# Fitting an antibody to an acidic helix on PqqD

How does an antibody grip a surface where charged and greasy side chains sit side by side? The target is coenzyme PQQ synthesis protein D (PqqD) from Actinomycetes, or possibly one domain of it. Its site sets glutamates and aspartates, which are costly to bury without partners, among methionine and aromatic rings.

Target sequence: MRVHASPGVSAAILADGSLVLTSELTGSNYQYSSVNAAMWIALRQHGGDCDAAANMLAVVWGADPVNARADMEMWAEELCDAGLVHIGC

Starting antibody Fv: VH: EVQLLESGGGLEQPGGSLRLSCVVSGFTLNEYLMNWVRQAPGKGLEWVAIILRRGSSTYHADSVKGRFTISRDDSKNTLFLQMNNLRAEDTAVYYCTTFSHSIFRPFTNFWGQGTLVTVSS VL: DIVMTQSPLSLPVSPGEPASISCRSTQSLLYSDGDSLDWYLQKPGQSPQLLIYLGSSRYSGVPDRFSGSGSGTYFTLKISRVEAEDFGVYYCVQSFSVPPTFGQGTKLEIK

This is the structural model for those sequences.
């Protein structure tokens, strides 16, 4: 799964480590935990490749990479439902 | 009217196999995350497996990983659970469900009636 | 895995009385504007039915005598006046992280 931000979506990391995604098209503002912030950063660092991003996060967290990928992919589908990302191959 | 109907449960020996089916009407399978959740007799609920809406990714609980496989046939609007190398601890009622945590769509939650799997020698 | 701990495990009440059930998680479930915490009721001989999602949102058709509150690691389901149809086993469940995990259940039973 490859995940790319939709046009007009911006991201900010707050002082508490949380992630804010803003859609300029809808004016909507979404705040996520520091876990999602780490997922977003990892996706950016790996060109939207969920496998590569999840493997990196699993090493950093000392977690099962399969579970980390599941979490990332389900979050990405949720962001896609909100129009914040596009999911491609 | 939405309906989820599980079938394929029954009595099996340890090491045996079963294939559960969940026939869905009232929506198409690719509209929701589809799950199997089980409940051992007199016990609580345990998540078993999920298949993502876009059909490419599946995930399984550690207790069933390598033995159970979730799948679907969109042309028949049917969800499956292939259960191999069955163990006594797999004895449970198995539910198919749209168990979902999407916050961006109207939350929908449908459960089947369940199908009983009994694994004993 | 995130462990969900419910209290009490058995709650005898008379119809018309209030009831309160708590659920604690081993890590924060805070997600966007809500928490990835749901409440289910399983009536005798039935499949589970959703009552509350995202910590405090009532599912369609759920009476307003049911309310969910809490955030982070501690959550409460309240029934302002228990009715005959409310008896059964209540579960909290987190869907914040794979694997989704359920509390042990709280049996709401006639006093």
């Amino acid at each position: 799964m490859r995940v790319h931000a939709s046009p007009g979506v911006s991201a900010a990391i707050l002082a508490d480590g949380s992630l804010v995604l803003t859609s300029e098209l809808t004016g909507s503002n979404y705040q996520y935990s520091s876990v999602n912030a780490a997922m977003w950063i990892a996706l950016r660092q790996h060109g939207g490749d969920c496998d590569a991003a999840a493997n990196m996060l699993a090493v950093v967290w000392g977690a099962d990479p399969v579970n980390a990928r599941a979490d990332m992919e389900m979050w990405a589908e949720e962001l896609c439902d909100a129009g914040l990302v596009h999911i491609g191959c | 009217e939405v309906q989820l109907l599980e079938s394929g449960g029954g009595l099996e020996q340890p090491g045996g196999s079963l294939r559960l089916s969940c026939v869905v009407s009232g929506f198409t399978l690719n509209e929701y995350l589809m799950n199997w959740v089980r409940q051992a007799p007199g016990k609580g609920l345990e998540w078993v497996a999920i298949i993502l809406r876009r059909g490419s990714s599946t995930y399984h609980a550690d207790s069933v990983k390598g033995r159970f496989t979730i799948s679907r046939d969109d042309s028949k609007n049917t969800l499956f659970l292939q259960m191999n190398n069955l163990r006594a601890e797999d004895t449970a009622v198995y539910y198919c469900t749209t168990f979902s945590h999407s916050i961006f769509r109207p939350f929908t939650n449908f459960w089947g009636q369940g199908t009983l799997v009994t694994v004993s020698s | 895995d995130i462990v969900m701990t419910q209290s009490p495990l058995s709650l005898p009440v008379s119809p018309g009385e209030p009831a309160s059930i708590s659920c604690r998680s081993t890590q924060s479930l805070l997600y966007s504007d809500g928490d990835s915490l749901d409440w289910y009721l399983q009536k005798p001989g039935q499949s589970p039915q959703l009552l509350i999602y995202l910590g405090s949102s009532r599912y369609s058709g759920v009476p307003d005598r049911f309310s969910g509150s809490g955030s982070g690691t501690y959550f409460t389901l309240k029934i302002s006046r228990v009715e005959a149809e409310d008896f059964g086993v209540y579960y909290c469940v987190q869907s914040f992280s794979v694997p989704p995990t359920f509390g042990q259940g709280t049996k709401l039973e006639i006093k």

HC and LC mark the antibody's heavy and light chains, each numbered sequentially. All structures and binding changes here are a computer model's predictions, not experimental observations. Each design is built on the running best and compared with it.

## Around target M74 and W75

Problem: HC I50 grazes target M74, and HC H101 grazes target E78. What follows from HC I50->T with HC H101->S?

Solution: Predicted binding is much weaker, and no reliable pose emerges. Such faint contacts hardly explain the loss. The residues may support the loops, but the two swaps cannot be judged separately.

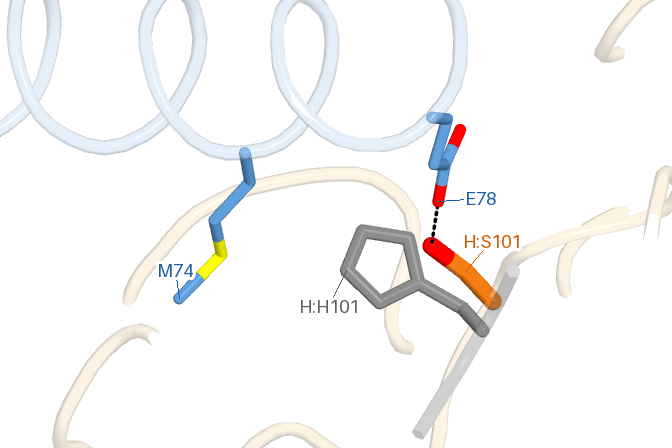
HC H101->S near target M74 and E78, with the old side chain gray, the new one orange and target residues blue. These views use one predicted model apiece and draw its polar contacts as dashes; the text follows the consensus of the predictions, so the two can differ.

Problem: LC Y31 packs against target Y32 and W75 and hydrogen-bonds to W75. LC V98 touches target A70 and M74, and its backbone bonds to D71. How does LC Y31->F with LC V98->Y fare?

Solution: Predicted affinity is far lower, with no trustworthy placement. Either the missing hydroxyl at 31 or the added bulk at 98 could be responsible.

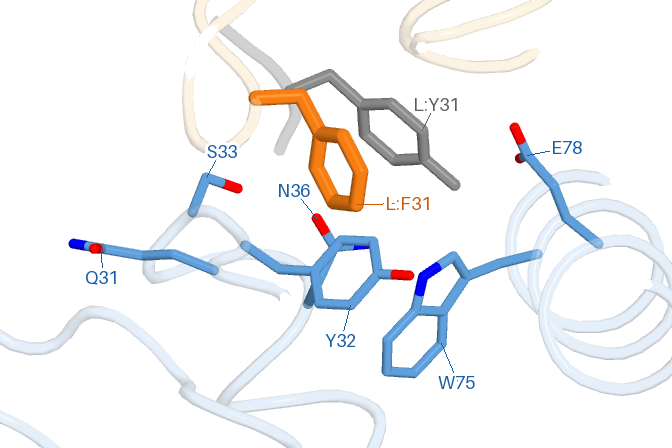
LC Y31->F, laid onto the earlier pose, near target Y32, W75 and E78.

Problem: What does LC Y31->M do alone, at that same contact with target Y32 and W75?

Solution: Predicted binding is again much weaker, and the pose is uncertain. Methionine is hydrophobic but has neither a flat ring nor a hydrogen-bond donor, so greasiness alone seems insufficient.

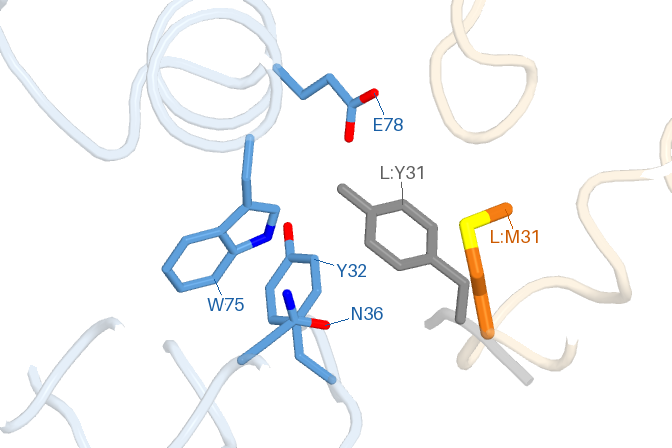
LC Y31->M near target Y32, W75 and E78.

## Along CDR-H2

Problem: HC G55 has no steady contact with the target. What happens with HC G55->R?

Solution: Predicted affinity is higher, and this design becomes the running best. The arginine rests against target M1 and LC V98 picks up target N67, although HC R54 leaves target I87 and HC R105 loses its salt bridge to target D81. A long, positive side chain probably helps by extending the interface over an acidic surface.

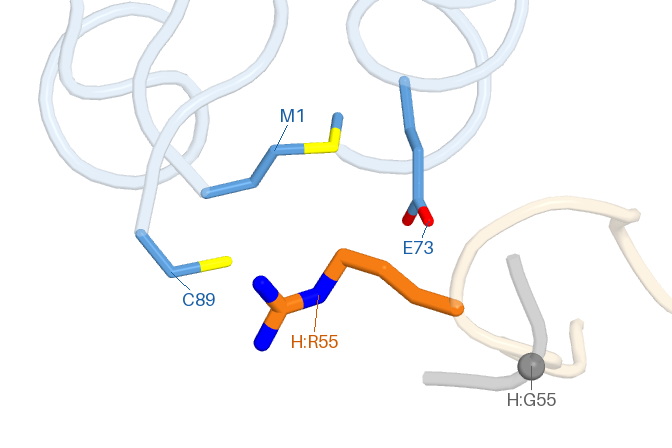
HC G55->R near target M1, E73 and C89.

Problem: HC Y59 lies against target V66, R69 and A70 and hydrogen-bonds to E73. What is the effect of HC Y59->V?

Solution: Predicted binding is stronger, so the swap joins HC R55 in the running best. Valine keeps only V66. Elsewhere, HC L33 gains target M74, HC L52 gains A70 and HC R54 regains I87, while HC R53 and R54 give up some contacts around target E77, C80 and D81. The smaller side chain may let its neighbors settle more snugly on the helix.

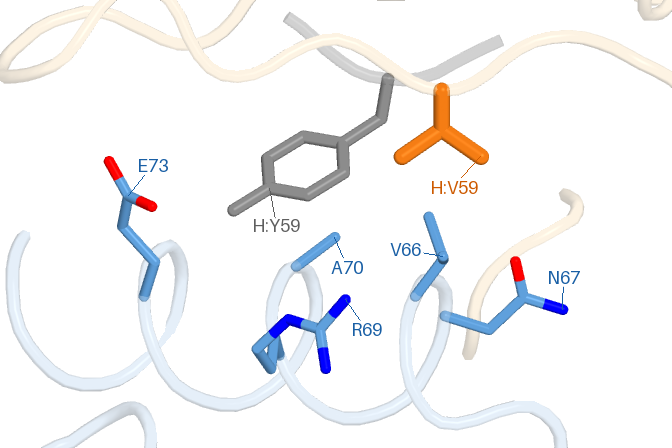
HC Y59->V near target V66, R69, A70 and E73.

## The aromatic side chains of CDR-H3 and the LC

Problem: HC F104 touches target Y30, Y32, E78 and A82. LC Y31 sits against target Y32, W75 and E78, with its hydrogen bond now going to E78. How does HC F104->W with LC Y31->I turn out?

Solution: Predicted affinity is much lower. Tryptophan still reaches target Y30 and A82 and adds D81, but isoleucine only brushes target Q31. Losing the tyrosine's contacts is a plausible cause, as with methionine, though the tryptophan is not tested alone.

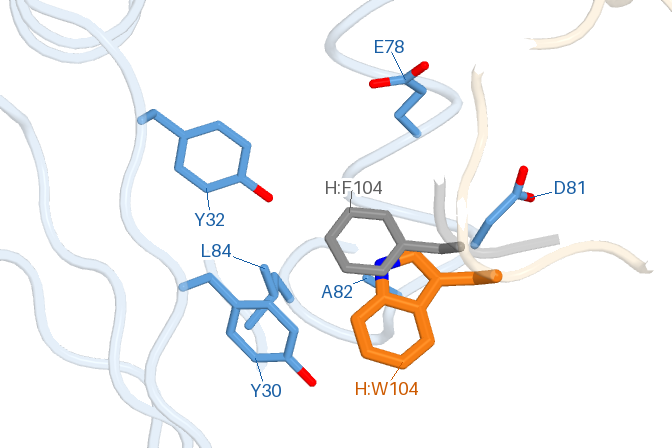
HC F104->W near target Y30, Y32, E78, D81 and A82.

Problem: LC F96 packs against target V35. What comes of LC F96->L?

Solution: Predicted binding is about the same, and the running best stands. Leucine barely reaches target D71, while HC I103 gains a backbone hydrogen bond to target E78. The ring's contact with V35 appears dispensable, or is offset by such shifts.

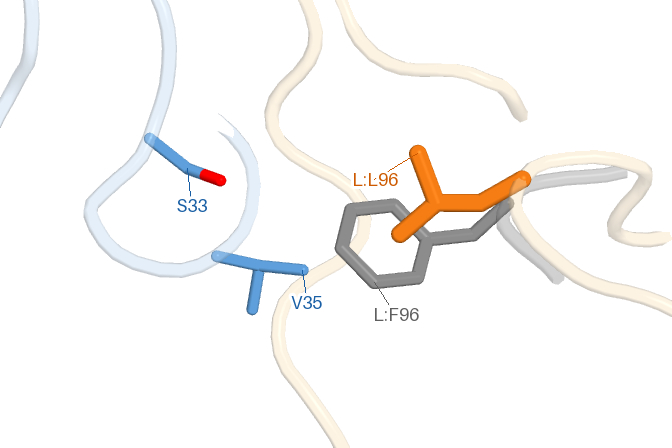
LC F96->L near target S33 and V35.

## The helix from target E73 to D81

Problem: HC R53 lies along target E77 and forms salt bridges with E77 and D81. What does HC R53->P do?

Solution: Predicted binding is far weaker, and the model finds no convincing pose. Proline removes the positive charge and restricts the backbone, and either effect could explain the loss.

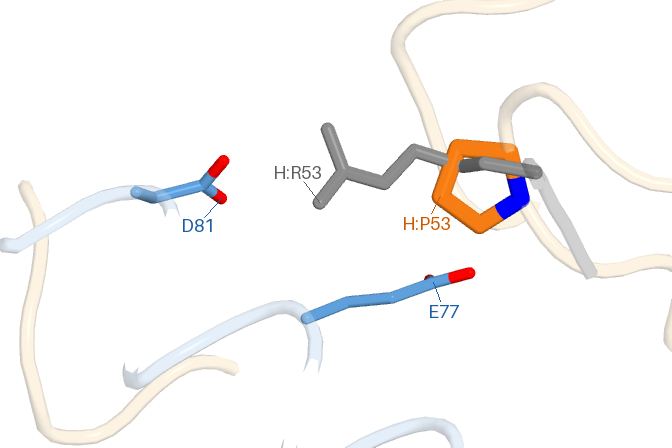
HC R53->P, laid onto the earlier pose, near target E77 and D81.

Problem: HC L33 touches target M74. LC S32 touches target Y32 and hydrogen-bonds to the backbone of Q31. What results from HC L33->W with LC S32->A?

Solution: Predicted affinity is higher, and both swaps enter the running best. Tryptophan spans target M74, E77 and E78 and hydrogen-bonds to E77. Alanine packs against target Y30 and Y32 and pairs backbone to backbone with Q31. HC I50 also gains target M74, and HC S102 bonds to E78. An indole, with its broad face and NH donor, seems suited to this mixed surface, but neither swap can claim the gain alone.

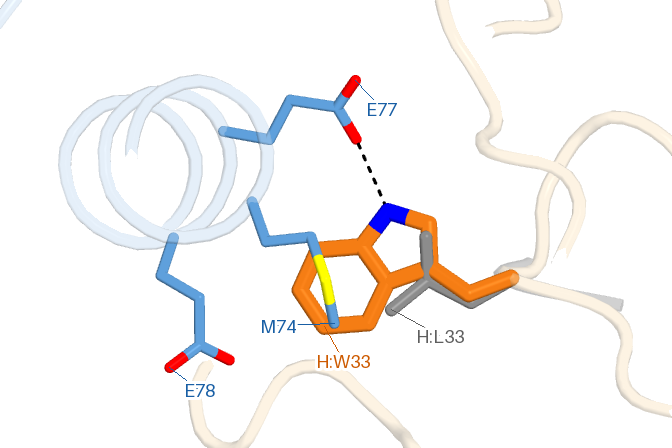
HC L33->W near target M74, E77 and E78.

Problem: HC S57 hydrogen-bonds to target E73. How does HC S57->D fare?

Solution: Predicted affinity is far lower, with no dependable pose. The swap replaces a donor with a negative charge beside a glutamate, so repulsion is the likely reason.

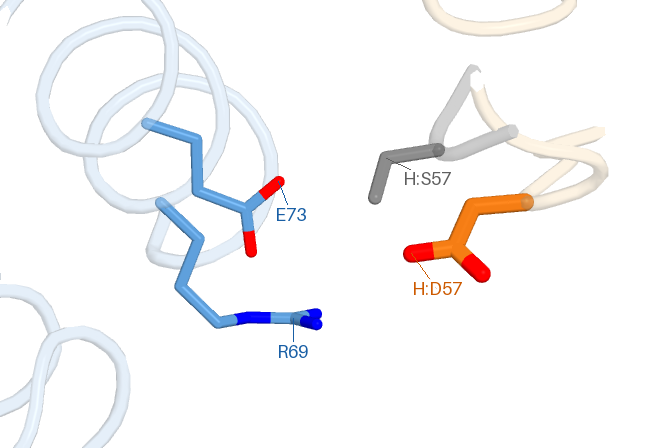
HC S57->D near target R69 and E73.

Problem: HC S100 only skims target M74. What changes with HC S100->H?

Solution: Predicted binding is essentially unchanged, and the swap is not kept. Histidine packs against M74, and LC D33 gains contacts with target Y30 and Q31. There seems to be room here, but filling it brings no clear benefit.

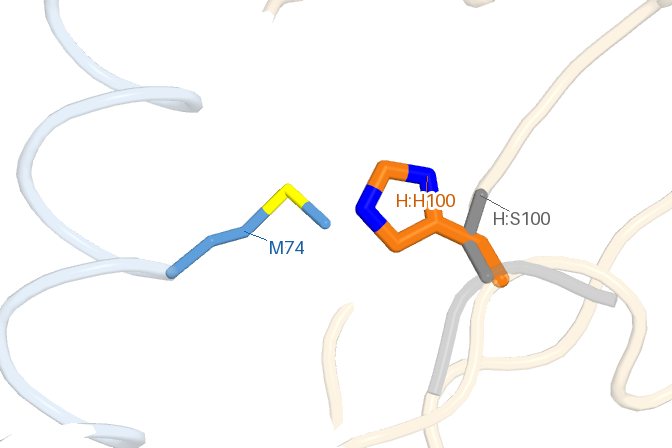
HC S100->H beside target M74.

## The loops facing the helix and the strand

Problem: HC L52 covers target A70, E73 and M74, while LC Y31 holds target Y32, W75 and E78. What follows from HC L52->I with LC Y31->R?

Solution: Predicted binding is much weaker, and the placement is unreliable. Arginine could in principle pair with E78 but lacks an aromatic ring, and isoleucine's branching may fit the helix poorly. Their effects cannot be separated.

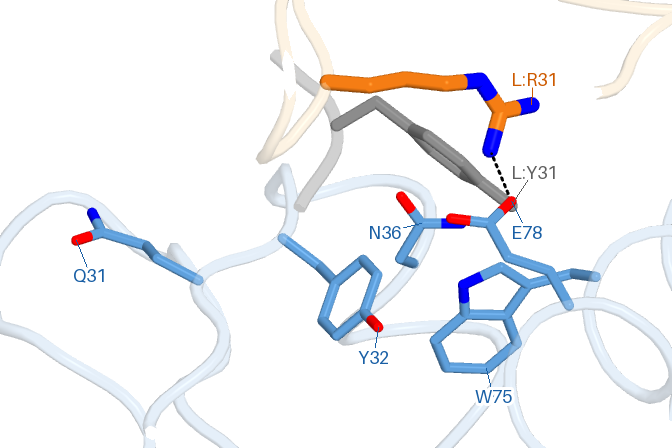
LC Y31->R near target Y32, W75 and E78.

Problem: LC S28 makes a glancing contact with target S33. What does LC S28->Q do?

Solution: Predicted affinity stays about level, leaving the running best in place. Glutamine finds no steady partner, though LC D33 again gains target Y30 and Q31. Position 28 probably lies too near the rim to matter much.

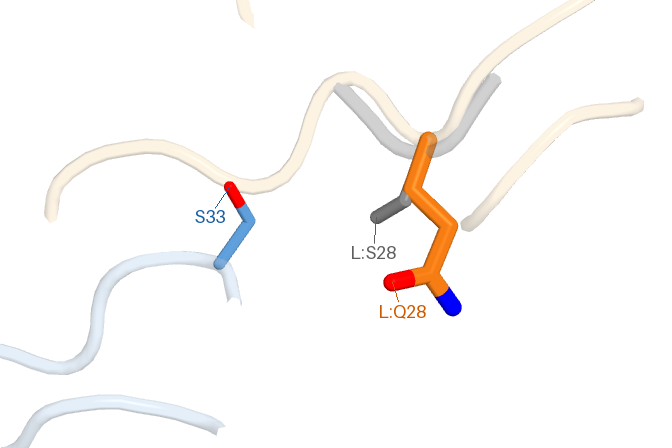
LC S28->Q beside target S33.

Problem: HC R105 packs against target D81. What is the result of HC R105->P?

Solution: Predicted affinity is much lower, and no credible pose remains. One packing contact seems too little to explain this. Proline may distort CDR-H3, and it also removes a positive charge near the acidic helix.

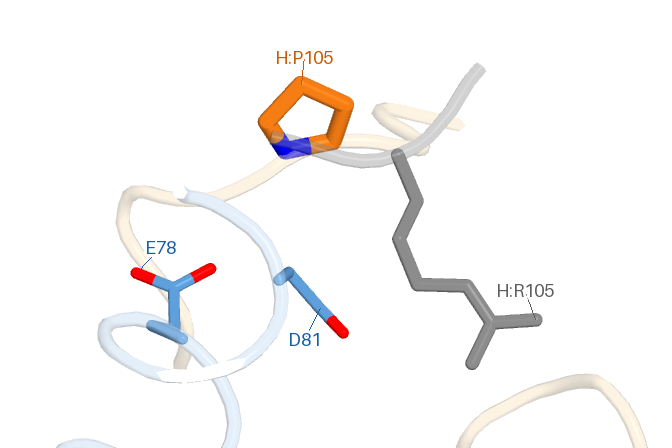
HC R105->P, laid onto the earlier pose, near target E78 and D81.

Problem: LC Y31 still packs against target Y32, W75 and E78 and hydrogen-bonds to E78. How does LC Y31->H compare?

Solution: Predicted binding is about equal, and tyrosine stays. Histidine keeps Y32 and the bond to E78 but loses W75, and HC S102 loses its own bond to E78. Of the replacements tried here, only histidine combines an aromatic ring with a donor, which may be why it is tolerated.

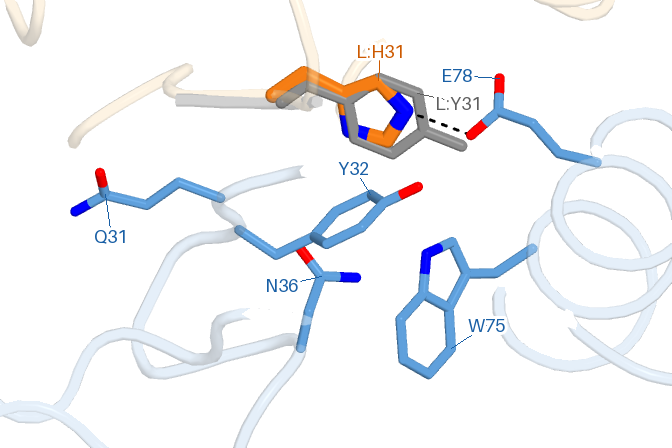
LC Y31->H near target Y32, W75 and E78.

## The whole interface

The overall best design carries HC L33->W, HC G55->R, HC Y59->V and LC S32->A. Its predicted binding is far stronger than that of the starting antibody, and its modelled interface is confident.

Final sequence: VH: EVQLLESGGGLEQPGGSLRLSCVVSGFTLNEYWMNWVRQAPGKGLEWVAIILRRRSSTVHADSVKGRFTISRDDSKNTLFLQMNNLRAEDTAVYYCTTFSHSIFRPFTNFWGQGTLVTVSS VL: DIVMTQSPLSLPVSPGEPASISCRSTQSLLYADGDSLDWYLQKPGQSPQLLIYLGSSRYSGVPDRFSGSGSGTYFTLKISRVEAEDFGVYYCVQSFSVPPTFGQGTKLEIK

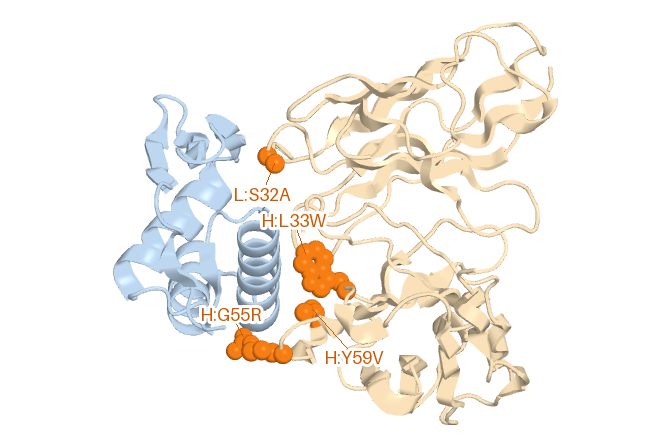
The final complex, with the target pale blue, the antibody pale orange and side chains that differ from the start as orange spheres.

Along the acidic helix, the predictions favor positive charges and hydrogen-bond donors. HC R53 pairs with target E77 and D81, HC R55 with target D51 and E73 in the final model, and HC S57 bonds to E73. Around target M74 they favor hydrophobic cover from HC I50, L52 and W33, while a compact valine at HC 59 suits target V66.

Where the strand meets the helix, they favor an aromatic donor, tyrosine or histidine, at LC 31, between target Y32 and E78. Beside it, the small LC A32 bonds to the backbone of target Q31, and HC F104 bridges target Y30 and A82. LC 28, LC 96 and HC 100 each tolerate the one swap tried.

The predictions argue against a negative charge facing target E73, proline at HC 53 or 105, and a merely greasy side chain at LC 31.